Reading an antibody interface on a DUF559 domain-containing protein

A helical tryptophan among arginines marks this site on a DUF559 domain-containing protein from Pseudomonadota. The binder is an antibody Fv, its heavy chain (HC) and light chain (LC) each numbered sequentially. All structures and binding effects here are computed, not measured.

Target sequence: MDISTGKARSLRQAMTDAERRLWSILRGRNLGGFKFRRQHPCGSYVLDFACIERMLAVEADGGQHADSEADLRRTKWLESQGWRVMRFWNNDILANTDGVAAVILQELQDRPERT

The first working design: VH: EVQLVESGGGLVQPGGSLRLSCAASGFSLMFGFSNWVRQAPGKGLEWVGEIRLNGKSLTTHYAESVKGRFTISRDDSKNSLYLQMNSLKTEDTAVYYCARSGPPIIPDPNEDPVAVPWGQGTTVTVSS VL: DIVMTQTPLSLSVTPGQPASISCKSSQSLLDDEGDQYLNWVLQKPGQSPQRLIYEASNRDSGVPDRFSGSGSGTDFTLKISRVEAEDVGVYYCMQDLDLLTFGQGTKLEIK

This is the structural model for those sequences.
């Protein structure tokens, strides 16, 4: 029995409803032909969804982080590395998926290609 | 209601032209991949072509059997997909469907995800 | 182009008995994010195609739980645990990793 394969699949299936909704619009180059990766490591941080070509990170925000100072420090560090971080409230993702998709697409189209 | 509705089929002579339309409702064609698929009488499903957004531009790809004769376009303001068919041949006789690939969509925040259903199709008959 | 090969091409089943359809692709349908681009589509007599399974194993809404999809990479299986009269039609596997291509179809009949 390949325990590592089954465990990895189980961990991926632990995404929240909002994260699943976001991934459904980002996966497979569905949004403007741009490639997104899940759980992309960047320094000591992990980006929920990342388009490396455009240095754009997209994340769902459920409000579990009460300490906005840590969030600001993370964002500032990622920006110092060239990343743009877009965060969307879970309720906005679930209630207005097309609007969220449009905003992300516009940002992807406006950003310069990496390298 | 999430649906795709094809129209524009008919009888046409070899060498003729025909334009098919596909109207989408309940979701936007702006995102994802839109396809034309056809089914000749008594045969299986055959992909015809796709259109999708790539960066700021729409790009298309076609099956070799139709390349150079068929053109797919999309009008986002009308949420509609089109297939322009030129230099038609008898082997183009088929029911034509528009189809979306990808995961289910969520048309209303209070509803479960649903697949975008295939439309009813529109029949193209190419004969003398 | 990714070639999809189905077996069998025809299947005749006694009501209440299981059925199994195999689909093989010429290339892996697993992307580097772990998503599988394999779908199962049913076309009932006189009707348009309808998707049953997406991403190899996920049932679309409204699809009875007697339908199940499995497999990974290049080898996929659709199973019907107990065939009913309403299940007759032609089953296609379809990949959407690189364009769209279909298997030849498997005609399911009740004997």
């Amino acid at each position: 029995m390949d325990i590592s394969t089954g465990k990895a699949r189980s961990l991926r299936q632990a995404m929240t409803d909002a994260e699943r909704r976001l991934w459904s619009i980002l996966r497979g180059r569905n949004l403007g032909g741009f490639k997104f990766r899940r759980q992309h490591p960047c320094g000591s941080y992990v980006l929920d969804f990342a388009c490396i070509e455009r240095m754009l990170a997209v994340e769902a925000d459920g409000g579990q982080h009460a300490d906005s100072e840590a969030d600001l420090r993370r964002t500032k560090w990622l920006e110092s590395q060239g990343w743009r971080v877009m965060r969307f409230w879970n309720n906005d993702i679930l209630a207005n998926t097309d609007g969220v998709a449009a905003v992300i697409l516009q940002e992807l189209q406006d950003r310069p290609e990496r390298t | 209601e999430v649906q795709l509705v094809e129209s524009g089929g008919g009888l046409v002579q070899p060498g003729g032209s025909l334009r098919l339309s596909c109207a989408a409702s309940g979701f936007s064609l702006m995102f994802g991949f839109s396809n034309w698929v056809r089914q000749a009488p008594g045969k299986g499903l055959e992909w015809v072509g796709e259109i999708r957004l790539n960066g700021k531009s729409l790009t298309t790809h076609y099956a070799e059997s139709v390349k150079g004769r068929f053109t797919i376009s999309r009008d986002d303001s009308k949420n509609s997909l089109y297939l322009q068919m030129n230099s038609l041949k008898t082997e183009d006789t088929a029911v034509y469907y528009c189809a979306r690939s990808g995961p289910p969509i969520i048309p209303d925040p209070n509803e479960d995800p649903v697949a975008v259903p295939w439309g009813q199709g529109t029949t193209v008959t190419v004969s003398s | 182009d990714i070639v999809m090969t189905q077996t069998p091409l025809s299947l005749s089943v006694t009501p209440g008995q299981p059925a199994s359809i195999s689909c093989k692709s010429s290339q892996s349908l697993l992307d580097d994010e772990g998503d599988q681009y394999l779908n199962w589509v049913l076309q009932k007599p006189g009707q348009s195609p309808q998707r049953l399974i997406y991403e190899a194993s996920n049932r679309d809404s409204g699809v009875p739980d007697r339908f199940s999809g499995s497999g990974s990479g290049t080898d996929f299986t659709l199973k019907i645990s107990r065939v009913e009269a309403e299940d007759v039609g032609v089953y296609y596997c379809m990949q959407d990793l690189d364009l769209l291509t279909f298997g030849q179809g498997t005609k399911l009949e009740i004997k």

What does LC E33I, in CDR-L1, do to binding?

Prediction: It is strongly disfavored by the calculation. The glutamate lies against target W23 and R37, forms a salt bridge with R37 and hydrogen-bonds with R38. Branched, nonpolar isoleucine may fit poorly here, but it yields no reliable pose to inspect.

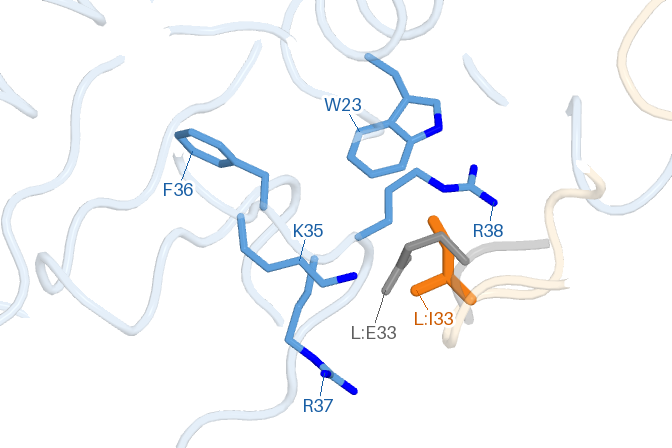
LC E33I near target W23, R37 and R38, with the old side chain gray, the new one orange and target residues blue. Each close-up shows one of several predicted models, with close polar atoms joined by dashes; only those that persist from model to model count as bonds in the text.

How does HC G32Y fare together with LC D35N?

Prediction: The pair is far inferior by the score. The glycine hydrogen-bonds to target N30, backbone to backbone, while the aspartate bonds to target W23 and pairs with R27 and R38. Added bulk or lost charge could be responsible; the modelled complex is too uncertain to say.

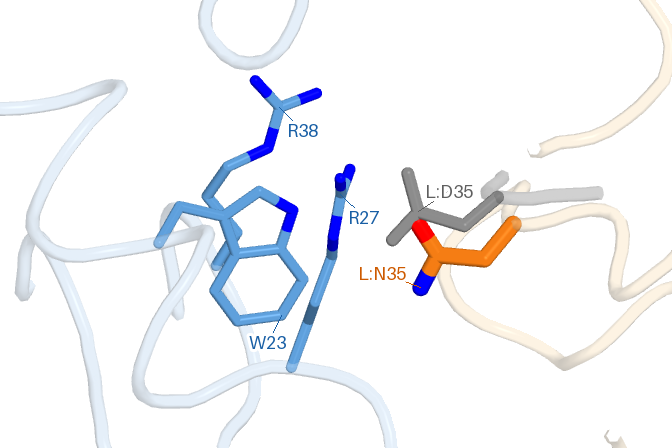
LC D35N beside target W23, R27 and R38.

What follows from HC N54D, in CDR-H2?

Prediction: Computed binding is about the same, and the working design stays. The asparagine grazes target G32 and G33, the aspartate only G32, so the new charge has no evident partner.

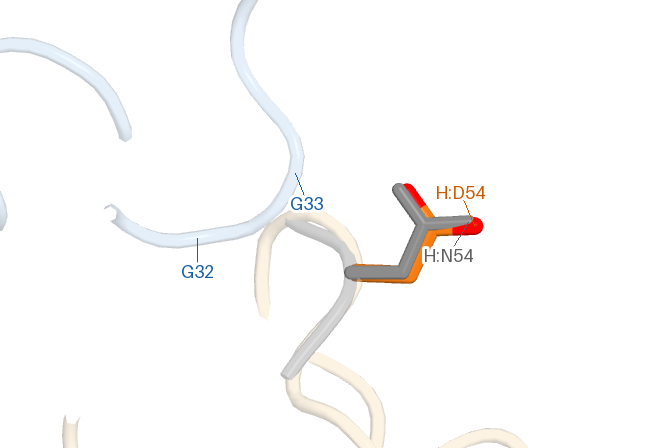
HC N54D beside target G32 and G33.

What about HC N54T with LC D35S?

Prediction: This design is predicted to bind much more weakly. The threonine remains marginal, skimming target G32. The serine hydrogen-bonds to target R27 but gives up the aspartate's salt bridges and its bond to W23, which makes it the likelier cause.

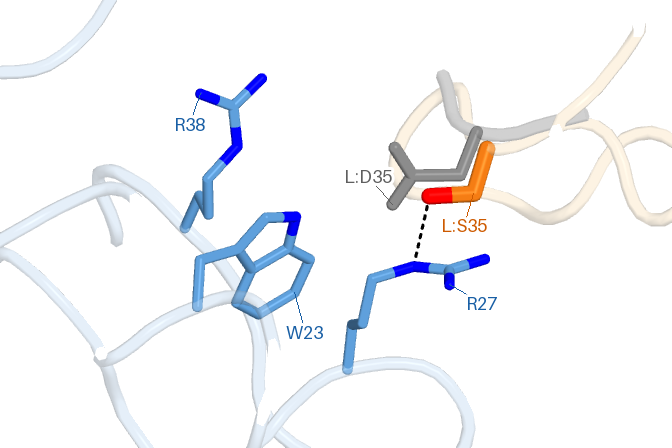
LC D35S with target W23, R27 and R38.

What happens when HC N54D comes with LC Q36E?

Prediction: The combination is favored by the calculation and becomes the working design. HC D54 still only brushes target G32, neither residue at LC position 36 makes a lasting contact, and HC F33 stops packing against target R29. Since HC N54D alone is neutral, LC Q36E appears to make the difference. The contacts do not explain it, though longer-range attraction to this basic surface might.

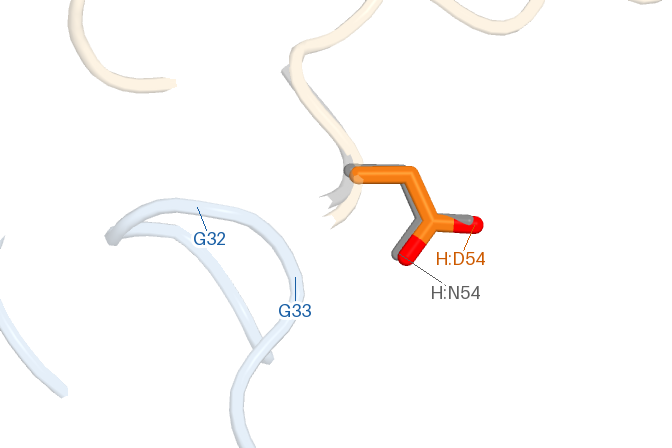
HC N54D next to target G32 and G33.

How do the neighboring mutations LC E33Q and LC G34Q compare?

Prediction: The design is predicted to bind more tightly, and both are carried forward. LC Q33 loses the salt bridge to target R37 but keeps the packing against W23 and R37 and the hydrogen bonds with R38. LC Q34, like the glycine, hardly reaches target R38. Shape and hydrogen bonding may matter more than charge at LC position 33, although no new contact accounts for the gain.

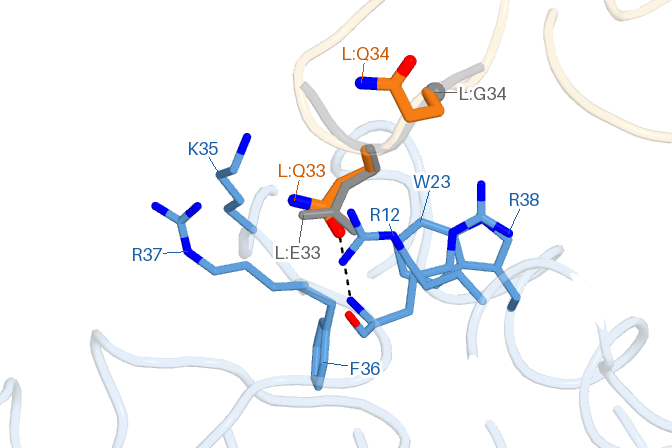
LC E33Q and LC G34Q near target W23, R37 and R38.

Where does HC G55L with LC D32S rank?

Prediction: It scores as far inferior, with no dependable pose. The glycine's backbone hydrogen-bonds to target G32 and Q109, and the aspartate forms salt bridges with target K35 and R37. Leucine may distort the loop, and serine cannot supply the charge.

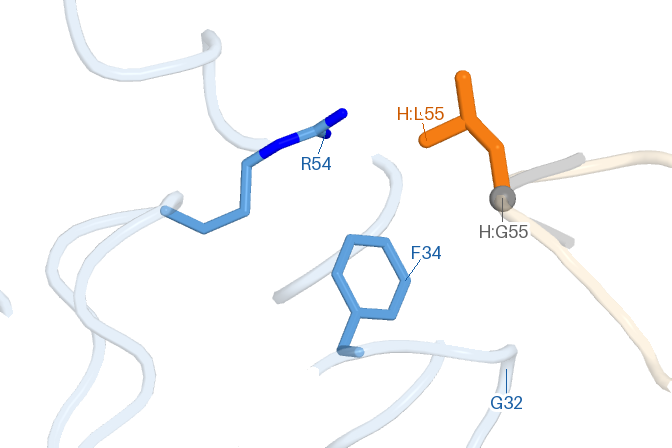
HC G55L near target G32, F34 and R54.

And HC G32T with LC D32G?

Prediction: The calculation strongly disfavors them and cannot place the antibody with confidence. Threonine could disturb the backbone bond to target N30, while glycine removes the carboxylate that pairs with target K35 and R37.

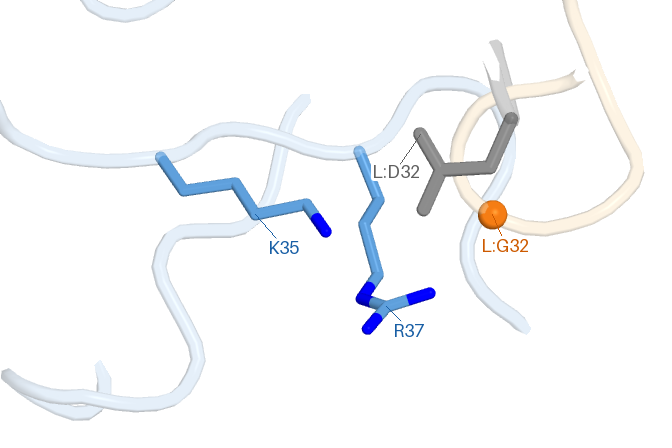
LC D32G beside target K35 and R37.

What is the effect of LC D32R plus LC E36S?

Prediction: Much weaker binding is expected. Arginine puts a positive charge where aspartate meets target K35 and R37, and serine removes an acid at the fringe of target R27. Repulsion is plausible, but no trustworthy pose confirms it.

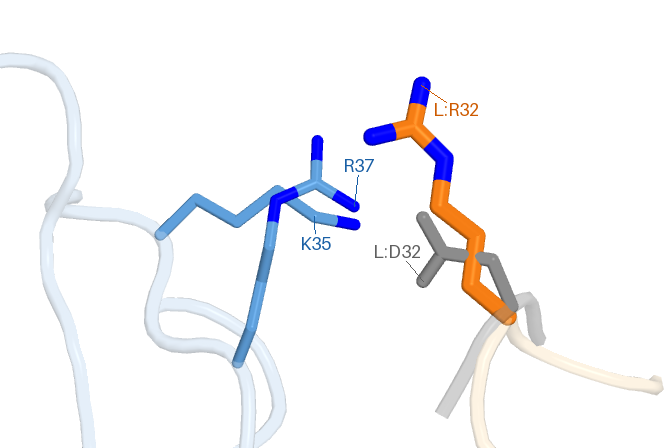
LC D32R, laid onto the earlier design's pose, with target K35 and R37.

How does LC D32T do alongside LC E55A?

Prediction: By the score it is greatly inferior, and its pose is unresolved. LC E55, in CDR-L2, rests against target R27 in a salt bridge. Together the mutations take acidic partners from target R27, K35 and R37, though their separate costs are unknown.

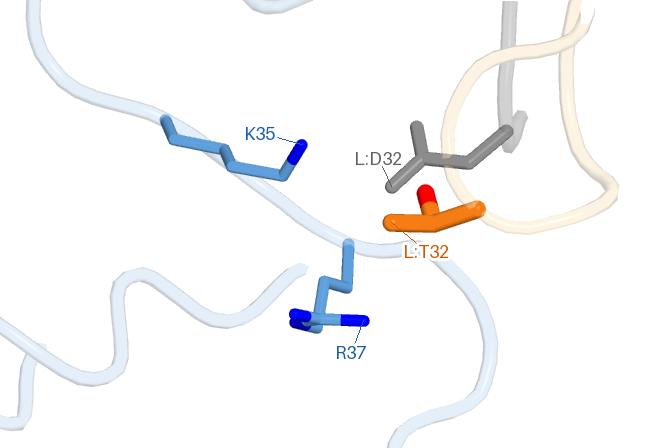
LC D32T with target K35 and R37.

What comes of HC I106M with LC Q33V?

Prediction: The design is predicted to bind far more weakly. Methionine lies against target R21 as isoleucine does. Valine still meets target W23 and R37, but a backbone bond to R12 replaces the hydrogen bonds with R38, and HC F31 loses its packing with target L105. The short, branched valine may shift how the antibody sits.

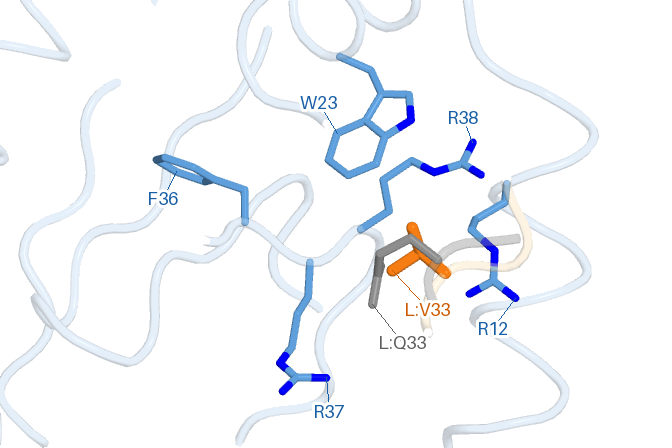
LC Q33V among target R12, W23, R37 and R38.

What does HC E111G, in CDR-H3, change?

Prediction: It is superior by the score and joins the working design. The glutamate has no stable contact, whereas the glycine's backbone hydrogen-bonds to target R21. HC I105 now packs against target S24, and HC P113 replaces HC I106 against target R21, although LC D35 loses its salt bridge to target R27. Glycine's flexibility probably lets the loop settle differently.

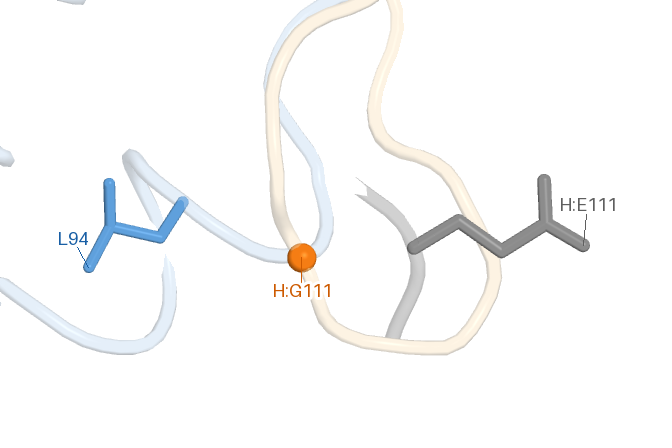
HC E111G, with the old binder laid onto the new pose and target L94 drawn.

How is HC I105Y with LC Y37Q judged?

Prediction: It is heavily disfavored by the calculation. The new HC tyrosine trades target S24 for packing against I25 and T97 and hydrogen bonds with R21 and D98. LC Q37, however, loses the old tyrosine's hold on target R27 and G28. LC Q33 loosens from target R37 and R38 while bonding to F36, HC P113 leaves target R21, and LC D35 regains target R27. The new contacts apparently cannot repay the losses.

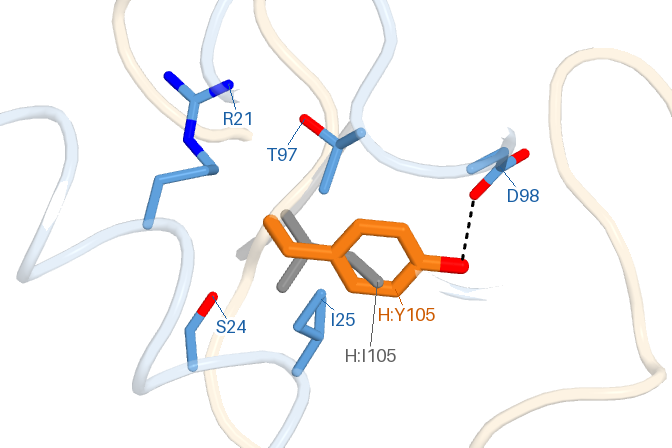
HC I105Y among target R21, S24, I25, T97 and D98.

What about HC F27I and HC F33V, both in CDR-H1?

Prediction: The score is essentially level, and neither is kept. HC position 27 grazes target D98 before and after, while the light touch of HC position 33 on target G28, R29 and N30 shrinks to N30. HC R52 gains a hydrogen bond to the target R29 backbone. Both rings seem peripheral.

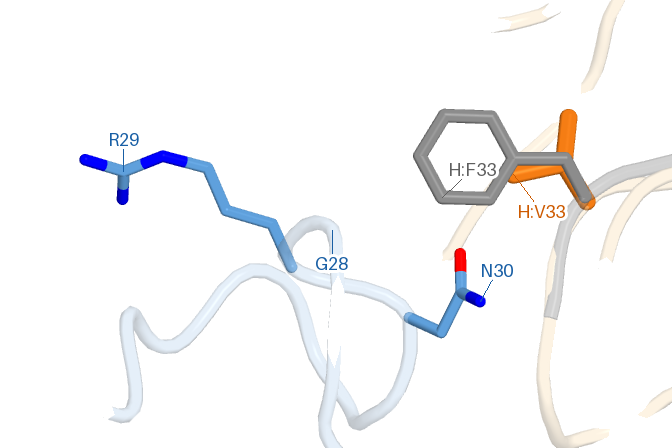
HC F33V near target G28, R29 and N30.

What happens with HC G111E and LC Q33E together?

Prediction: This design is predicted to bind much more weakly. HC E111 loses the backbone bond to target R21. HC I105 and P113 lose their packing, while HC I106 and P109 settle against target R21 and A95. LC E33 keeps the glutamine's contacts without recovering a salt bridge. The CDR-H3 rearrangement probably contributes, but the cost cannot be assigned to one mutation.

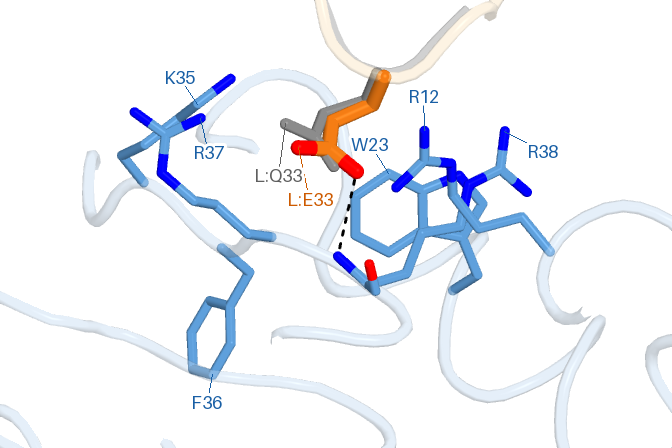
LC Q33E near target W23, R37 and R38.

The best design overall carries HC N54D and E111G with LC E33Q, G34Q and Q36E. It is predicted to bind far more tightly than the start, and its interface is modelled with confidence.

Its sequence: VH: EVQLVESGGGLVQPGGSLRLSCAASGFSLMFGFSNWVRQAPGKGLEWVGEIRLDGKSLTTHYAESVKGRFTISRDDSKNSLYLQMNSLKTEDTAVYYCARSGPPIIPDPNGDPVAVPWGQGTTVTVSS VL: DIVMTQTPLSLSVTPGQPASISCKSSQSLLDDQQDEYLNWVLQKPGQSPQRLIYEASNRDSGVPDRFSGSGSGTDFTLKISRVEAEDVGVYYCMQDLDLLTFGQGTKLEIK

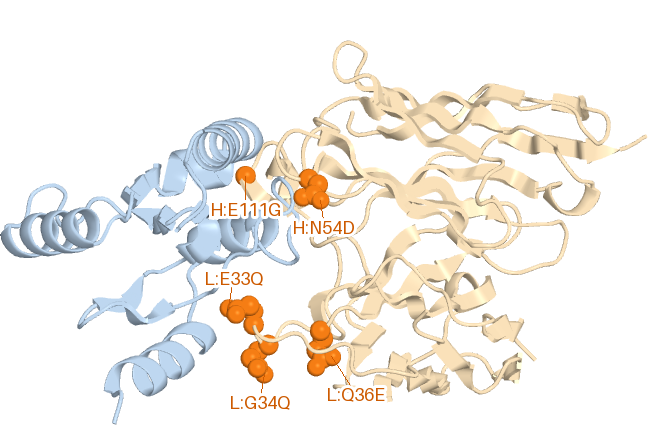
The final complex, target pale blue and binder pale orange, with side chains that differ from the start as orange spheres.

Against this target, the predictions favor acids facing the basic patch: LC D32 for target K35 and R37, LC D35 for target R38 and nearby W23, and LC E55 for target R27. They favor a long polar side chain such as LC Q33 along target W23 and R37, and aromatic LC Y37 over target R27 and G28. Most of this evidence comes from paired mutations, so individual shares remain uncertain.

On the heavy chain, the favored model sets hydrophobic M30, F31 and L53 around target L105, and P103, I105 and P113 along the stretch from target R21 to R27. Glycines at HC positions 32, 55 and 111 supply backbone hydrogen bonds. The calculations argue against enlarging those glycines, removing or reversing the charges at LC positions 32, 35 and 55, and putting isoleucine or valine at LC position 33.